# Reshaping a nanobody against CcmA

The target, cell shape determination protein CcmA from Candidatus Glassbacteria (possibly a single domain): MFNKKHRIVIDSINSVLGESTHLDGKLVFAGTMRIDGKVDGEIFSEKKSGVLNTLIIGEKASISGDIHADTVINSGQICGNIFAASRVAINDPGSLIGDVETAELTVEEGVIFNGKCIMLRQ

The starting nanobody: QVQLQESGGGLVQAGGSLRLSCAGSGRTSSVSNMAWFRQAPGKEREFVSSIALEGGFEVYRDSVKGRFTIARDNAANAVYLQMNSLKPEDTAVYYCAARKSRGTDYYWGQGTQVTVSS

Backbone model:
């Protein structure tokens, strides 16, 4: 009965892990999340109907651990594996040391990507 | 450290269904991702589907989307692959695989044969 066109509700959760934050452990998110701080652990996105999980990693961020999402947009330092159903982008000045499993990978010139890529498309 | 045993393979006619199972044992507490790969004769092993053990995030190869469904049972240390609308090109040995957090390689099962006849 409830129709999304008739309510004022944000369908995705916008979350920010700020520059001064250091997380040691597991992070579970849904919707779009931006990380500007330090994560030492695993990042999982929660499966919810109709929600695309996007992780945006800022230039000052560092992540040591694996990432599971629909889309990962990386401008920071990642040491770990990325499992992204739709897309991974590694943008300057970002770096990735680890493997990527994704349908689409975009890597800007001059960034560091050291790992294997398994393409999910075809 | 991690042992994986697949089951559920067999011979099926095109359009049919099979359900593969993979049971994990050993040191499984740090396993963060489980997957199915397949290898047809004379071809490279290819990714089929994966599931994150936290959050349940599922990934599928494009050619199997809508036909295959991966599921997990964390209490049983198991992962399943429901394969519907099977085609002859799905014929392959299917391997269960597990990756520990930050792991550089998958642990592999022995494989189970799936044969889809016309």
């Amino acid at each position: 009965m409830f129709n999304k066109k008739h309510r004022i509700v944000i369908d995705s959760i916008n979350s920010v892990l700020g520059e001064s934050t250091h997380l040691d452990g597991k992070l579970v998110f849904a919707g779009t999340m931006r990380i500007d701080g330090k994560v030492d652990g695993e990042i999982f996105s929660e499966k919810k109907s109709g929600v695309l999980n996007t992780l945006i990693i800022g230039e000052k961020a560092s992540i040591s651990g694996d990432i599971h999402a629909d889309t990962v947009i990386n401008s920071g330092q990642i040491c770990g594996n990325i499992f992204a159903a739709s897309r991974v982008a590694i943008n300057d000045p970002g770096s990735l040391i680890g493997d990527v499993e994704t349908a689409e990978l975009t890597v800007e010139e001059g960034v560091i990507f050291n790992g294997k890529c398994i393409m999910l498309r075809q | 450290q991690v042992q994986l045993q697949e089951s559920g393979g067999g011979l099926v006619q095109a359009g049919g269904s099979l359900r593969l199972s993979c049971a994990g044992s050993g040191r499984t507490s740090s396993v963060s991702n489980m997957a199915w790969f397949r290898q047809a004769p004379g071809k490279e092993r290819e990714f089929v589907s994966s599931i994150a053990l936290e959050g349940g995030f599922e990934v599928y190869r494009d050619s199997v989307k809508g036909r295959f469904t991966i599921a997990r049972d964390n209490a049983a240390n198991a992962v399943y692959l429901q394969m519907n609308s099977l085609k002859p090109e799905d014929t392959a040995v299917y391997y269960c695989a597990a990756r520990k957090s930050r792991g550089t390689d998958y642990y592999w099962g022995q494989g189970t044969q799936v044969t889809v006849s016309s």

The site lay across the target's strands and adjoining loops, where F44, H68, F83 and L120 sat among charged residues such as K26, E42, D99 and E101. The binder met it with all three CDRs and part of its framework. Numbering is sequential along each chain, not by an antibody scheme.

All structures and outcomes here were computed by a model, not measured in a laboratory. Each design was built from and compared with the parent, the best design up to that point.

## N to S at position 33, A to V at position 52

Binder N33, in CDR1, hydrogen-bonded to target H68 and rested on F83, while A52, in CDR2, lay against target F44 and H68. Replacing both was predicted to be severely damaging. No reliable binding mode emerged. Serine may have been too short, or valine too bulky.

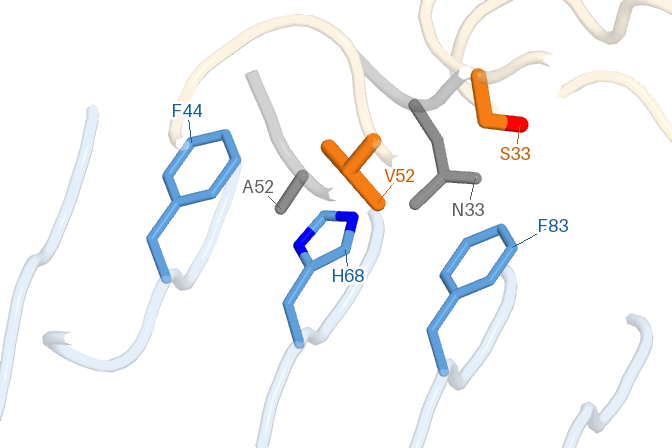
N to S at 33 and A to V at 52 near target F44, H68 and F83, with old side chains gray, new ones orange and target residues blue. Only one of the repeated predictions is pictured each time, with dashes for its possible hydrogen bonds; the description keeps to bonds found in a majority of the models.

## G to S at position 103, D to Y at position 105

In the binder's CDR3, the G103 backbone hydrogen-bonded to target N81, and D105 had no lasting partner. These replacements were predicted to be tolerated, about level with the parent, and were not kept. Serine preserved the backbone bond, and tyrosine found no steady contact.

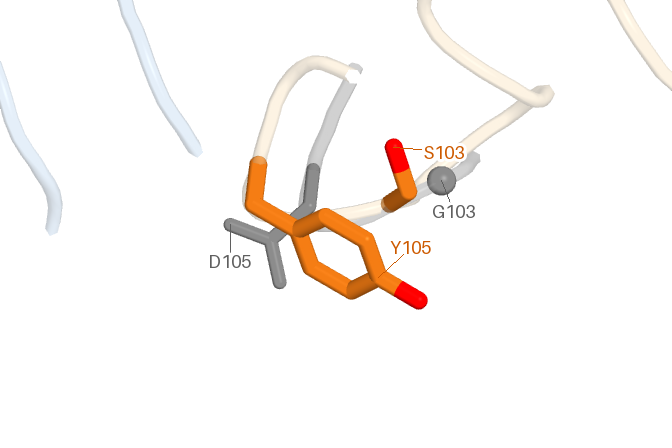
G to S at 103 and D to Y at 105, with no target residue close enough to draw.

## S to H at position 101

Binder S101, in CDR3, touched and hydrogen-bonded to target E42. Histidine came out behind in the prediction. It kept that bond and also reached target G65 and D66, so added contact did not ensure improvement. The ring may have crowded the loop.

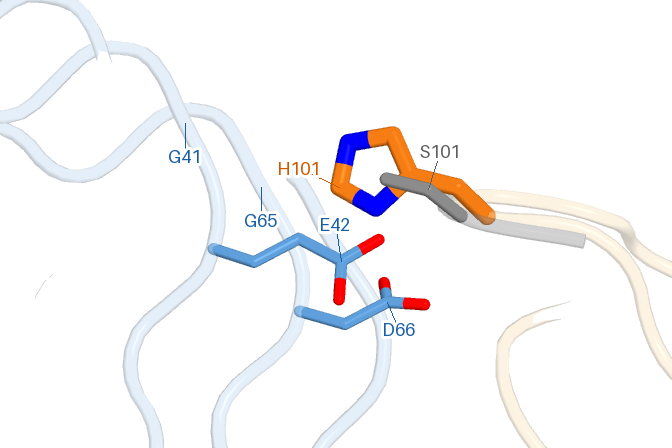
S to H at 101, with target G41, E42, G65 and D66.

## F to L at position 57, E to K at position 58

In CDR2, binder F57 covered target H68, A69, D70 and A85, and E58 formed a salt bridge with target K47. This design fell far behind in the prediction. Its placement was uncertain, perhaps because leucine lacked the flat ring or because lysine set like charges together.

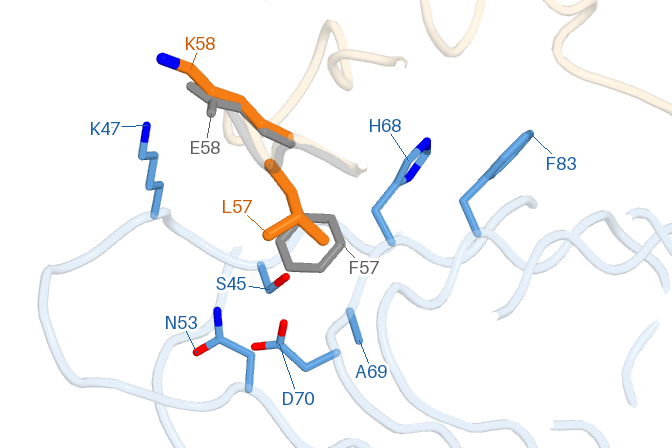
F to L at 57 and E to K at 58, overlaid on the parent's pose, with target K47, H68, A69 and D70.

## E to G at position 54, Y to G at position 106

Binder E54, in CDR2, paired with target K26 and leaned on F44; Y106, in CDR3, hydrogen-bonded to target E101. Two glycines were predicted to be very damaging. The model found no dependable pose. Lost contacts or looser loops could have been responsible, at either position.

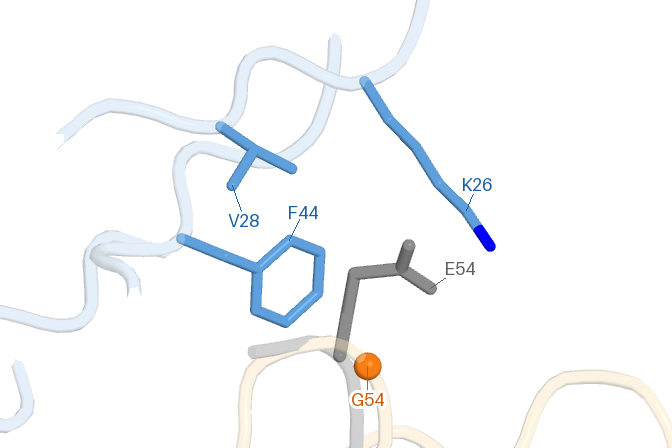
E to G at 54, overlaid on the parent's pose, with target K26, V28 and F44.

## E to D at position 54

This replacement kept the charge with which binder E54 met target K26, beside F44, but removed one carbon. It came out behind in the prediction, and its pose was unreliable. Glutamate's length probably mattered for reaching the lysine while lying against the ring.

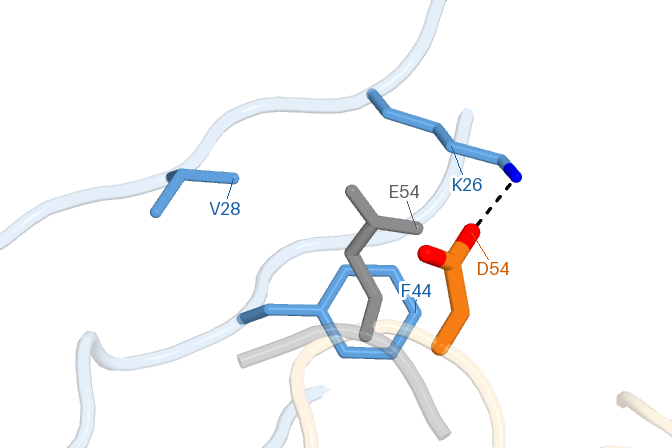
E to D at 54, with target K26, V28 and F44.

## F to R at position 57

Here only binder F57, which lay over target H68, A69, D70 and A85, was replaced. Arginine was predicted to be strongly damaging. No convincing complex formed, suggesting that a flexible, charged chain could not stand in for the hydrophobic ring, even near target D70.

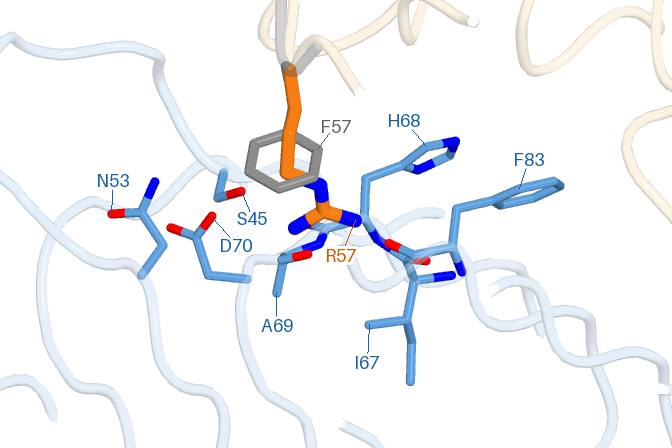
F to R at 57, overlaid on the parent's pose, with target H68, A69, D70 and F83.

## G to K at position 55, F to R at position 57

Binder G55, in CDR2, shared a backbone hydrogen bond with target K47, and F57 sat on the patch around target H68. The pair came out far behind in the prediction, without a settled pose. Arginine alone had done likewise, so little could be learned about lysine.

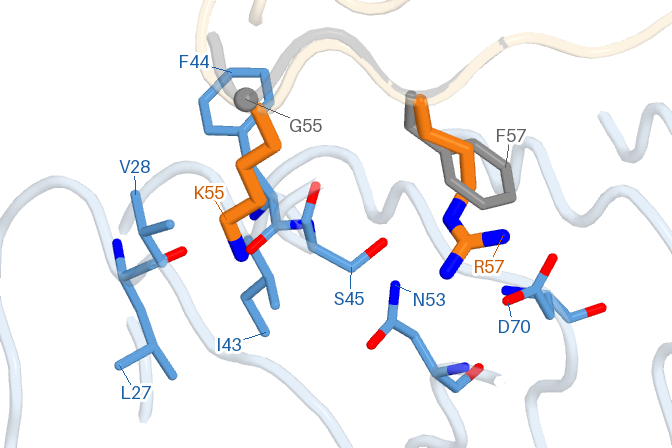
G to K at 55 and F to R at 57, overlaid on the parent's pose, with target V28, F44 and D70.

## G to M at position 55, S to P at position 101

Binder G55 bonded to the backbone of target K47, and S101 to target E42. These replacements were predicted to be advantageous, and the design became the parent.

Methionine settled on target V28 and F44, while proline only grazed E42 and D66. Binder S50 gained a hydrogen bond to target E101, though F57 left target D70 and A85, and A52 left target F44. Covering hydrophobic surface or stiffening CDR3 may have helped, but neither replacement was tested alone.

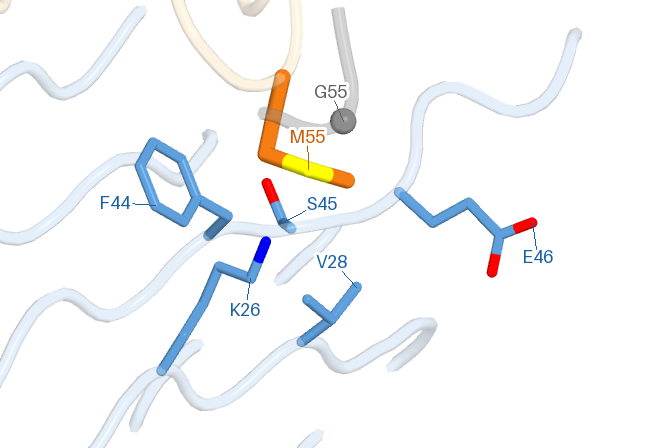
G to M at 55, with target K26, V28 and F44.

## S to Y at position 50, F to I at position 57

In CDR2, binder S50 now bonded to target E101, and F57 rested on target H68 and A69. The prediction put this design far behind its parent. It had no trustworthy pose. Tyrosine may have overfilled a small space, or isoleucine may have matched the ring's patch poorly.

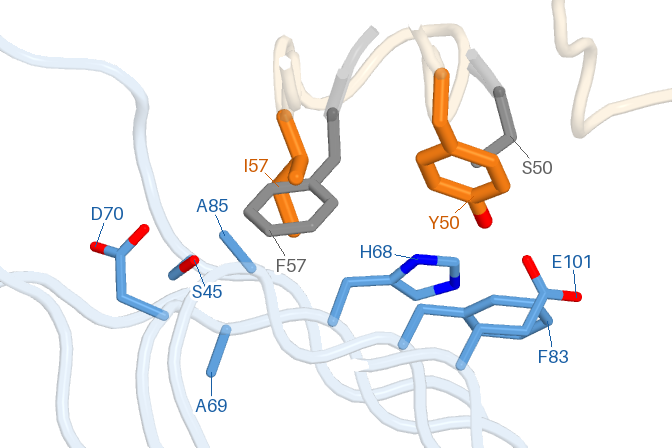
S to Y at 50 and F to I at 57, with target H68, A69, F83 and E101.

## P to S at position 101, Y to A at position 106

Binder P101 brushed target E42 and D66, and Y106 hydrogen-bonded to target E101. Together, the replacements were predicted to be severely damaging. The binder could not be placed reliably, so contacts offered no explanation, and neither change could be singled out.

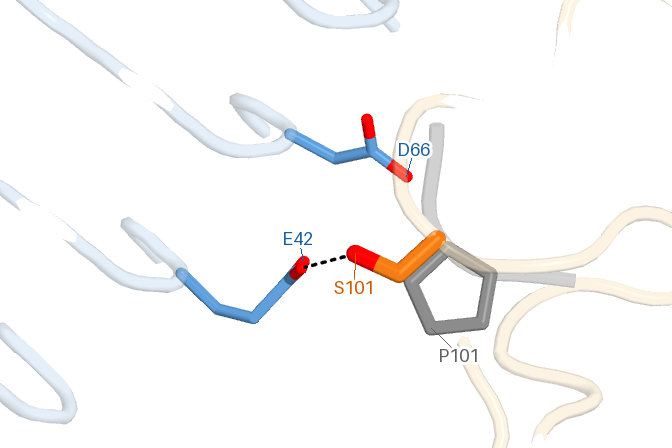
P to S at 101, with target E42 and D66.

## S to F at position 29, P to S at position 101

Binder S29, in CDR1, had no steady partner, and P101 skimmed target E42 and D66. This design came out behind in the prediction. Phenylalanine made no lasting contact, while serine recovered its bond to target E42 and binder R102 gained a salt bridge to target D40. Losing proline's rigidity or exposing a greasy ring may have outweighed those gains.

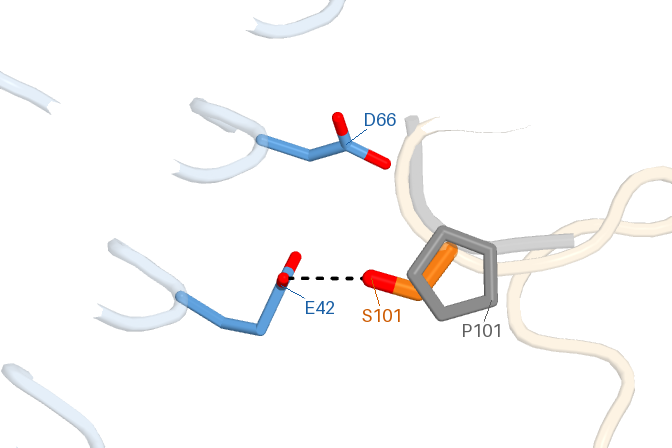
P to S at 101, with target E42 and D66.

## R to Y at position 102

Binder R102, in CDR3, hydrogen-bonded to target S64, lay along G65 and G80, and bonded through its backbone to D66. Tyrosine was predicted to be damaging. It bonded to the backbone of target S64 and added contact with C79, but the D66 bond disappeared. A positive charge probably suited this acidic neighborhood better.

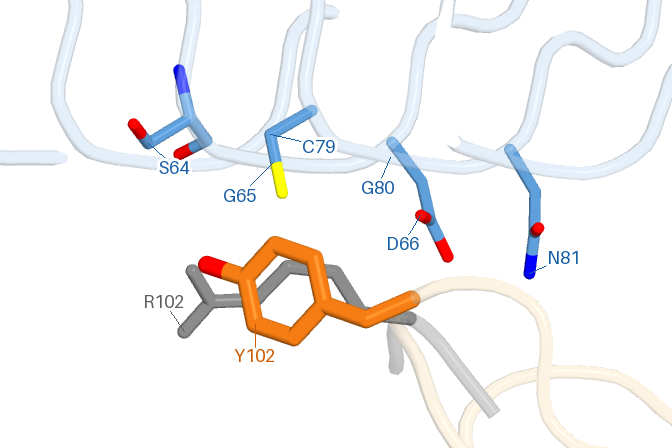
R to Y at 102, with target S64, G65, D66, C79 and G80.

## S to A at position 50, R to H at position 99

Binder S50 bonded to target E101, and binder R99, in CDR3, formed a salt bridge with target D99, close to the like-charged K116. The pair finished far behind in the prediction. No clear pose remained. Alanine lacks a hydroxyl and histidine is short and mostly neutral, so either could have weakened the predicted hold on these acids.

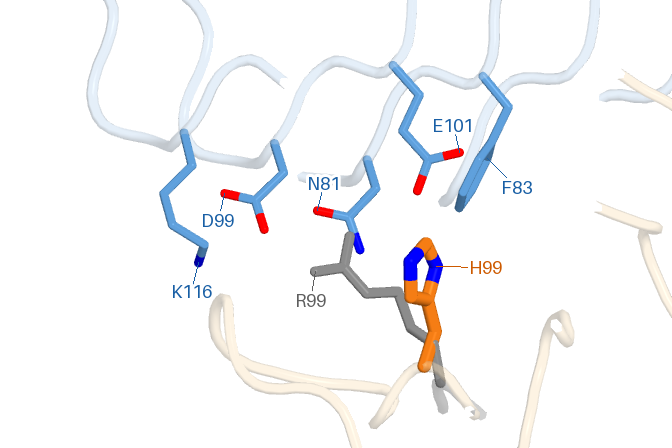
R to H at 99, overlaid on the parent's pose, with target F83, D99, E101 and K116.

## G to S at position 103, D to Y at position 105

This pair returned on a parent carrying M55 and P101. As before, binder G103 bonded through its backbone to target N81, and D105 had no steady contact. The design came out far ahead in the prediction and became the parent.

Serine kept the backbone bond, and tyrosine still lacked a steady partner. Binder T104 moved against target D99, and binder R99 drew away from target K116. The loop may have settled better, though these contacts hardly explained so large a gain. A pair that was neutral on one parent deserved retesting on another.

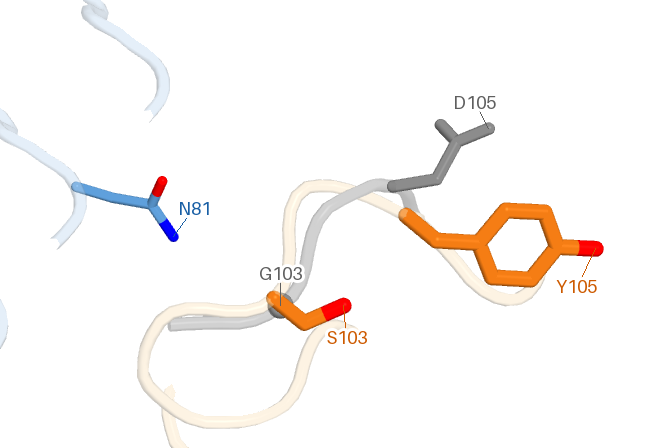
G to S at 103 and D to Y at 105, with target N81.

## Y to A at position 106

Binder Y106 still hydrogen-bonded to target E101. Alanine alone was predicted to be advantageous, and was carried forward.

It made no steady contact, but binder F37 gained contact with target I118, D62 with target L120, and R99 with target F83. Binder T104 lost some contact with target D99 and K116. Removing the ring may have let the framework sit closer. The same replacement had fared badly alongside S101 on an earlier parent, so the benefit seemed to depend on context.

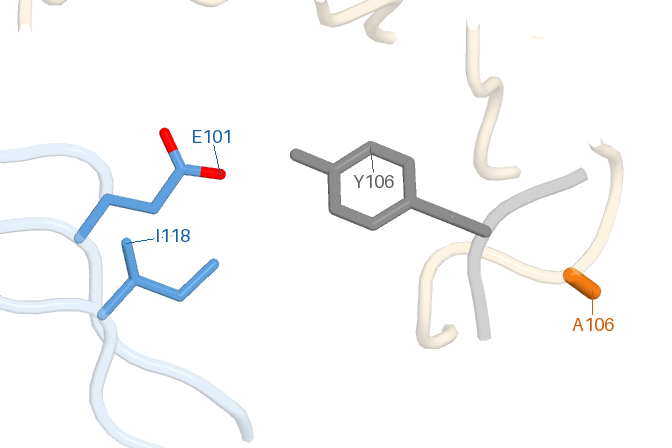
Y to A at 106, with target E101 and I118.

## E to P at position 58, P to S at position 101

Binder E58 by now only brushed target K47, as P101 did target E42 and D66. The design came out behind in the prediction. P58 rested on target K47, and S101 bonded to target E42 again. All designs restoring this serine had trailed, which hinted that proline's rigidity mattered, although each carried a second replacement.

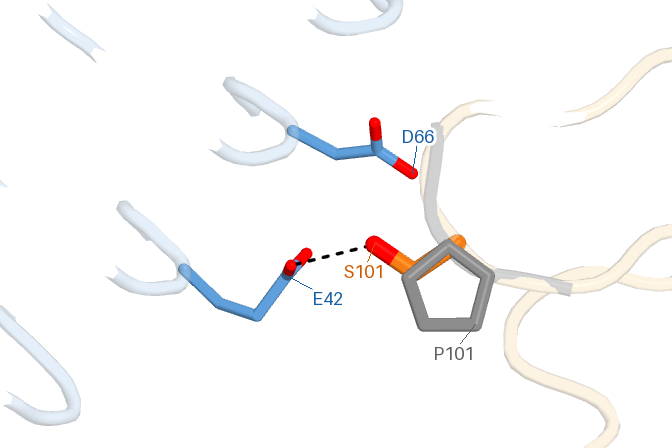
P to S at 101, with target E42 and D66.

## S to H at position 32, N to F at position 33

In CDR1, binder S32 grazed target D66, and N33 bonded to target H68 while touching F83. The two larger residues were predicted to be very damaging. The pose became uncertain, possibly through crowding or loss of the asparagine's hydrogen bond.

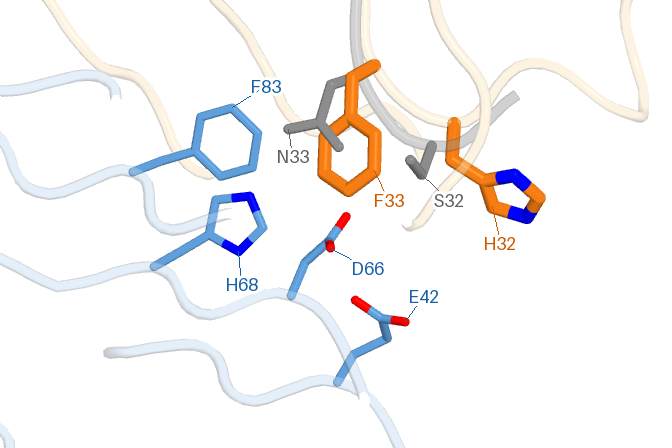
S to H at 32 and N to F at 33, with target E42, D66, H68 and F83.

## What the predictions favor against CcmA

The best design carried M55, P101, S103, Y105 and A106, and came out far ahead of the start, with a confidently predicted interface.

Its sequence: QVQLQESGGGLVQAGGSLRLSCAGSGRTSSVSNMAWFRQAPGKEREFVSSIALEMGFEVYRDSVKGRFTIARDNAANAVYLQMNSLKPEDTAVYYCAARKPRSTYAYWGQGTQVTVSS

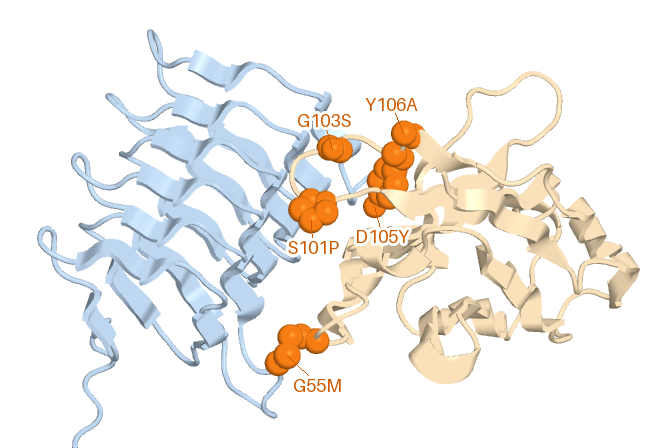
The final complex, with the target pale blue, the binder pale orange and side chains that differ from the start as orange spheres.

The predictions favor hydrophobic cover on the target's strands: an aromatic ring at binder position 57 over target H68, A69 and F83, and methionine at 55 over target V28 and F44. Framework F37 and F47 covered target I118, and F47, V59 and D62 met target L120.

They also favor polar side chains of matching reach: binder E54 for target K26, N33 for target H68, and R102 near target S64 and D66. The target's acidic D99 and E101 were met by salt bridges from binder R99 and hydrogen bonds from binder S50, T104 and, in the final model, Y105. Proline at binder position 101 and alanine at 106 worked well together despite touching little.

The predictions argue against shortening binder E54, removing the charge of R102, or putting arginine at 57 or histidine at 101. Changes at binder positions 33, 50 and 99 also look risky, though they were tested only in pairs.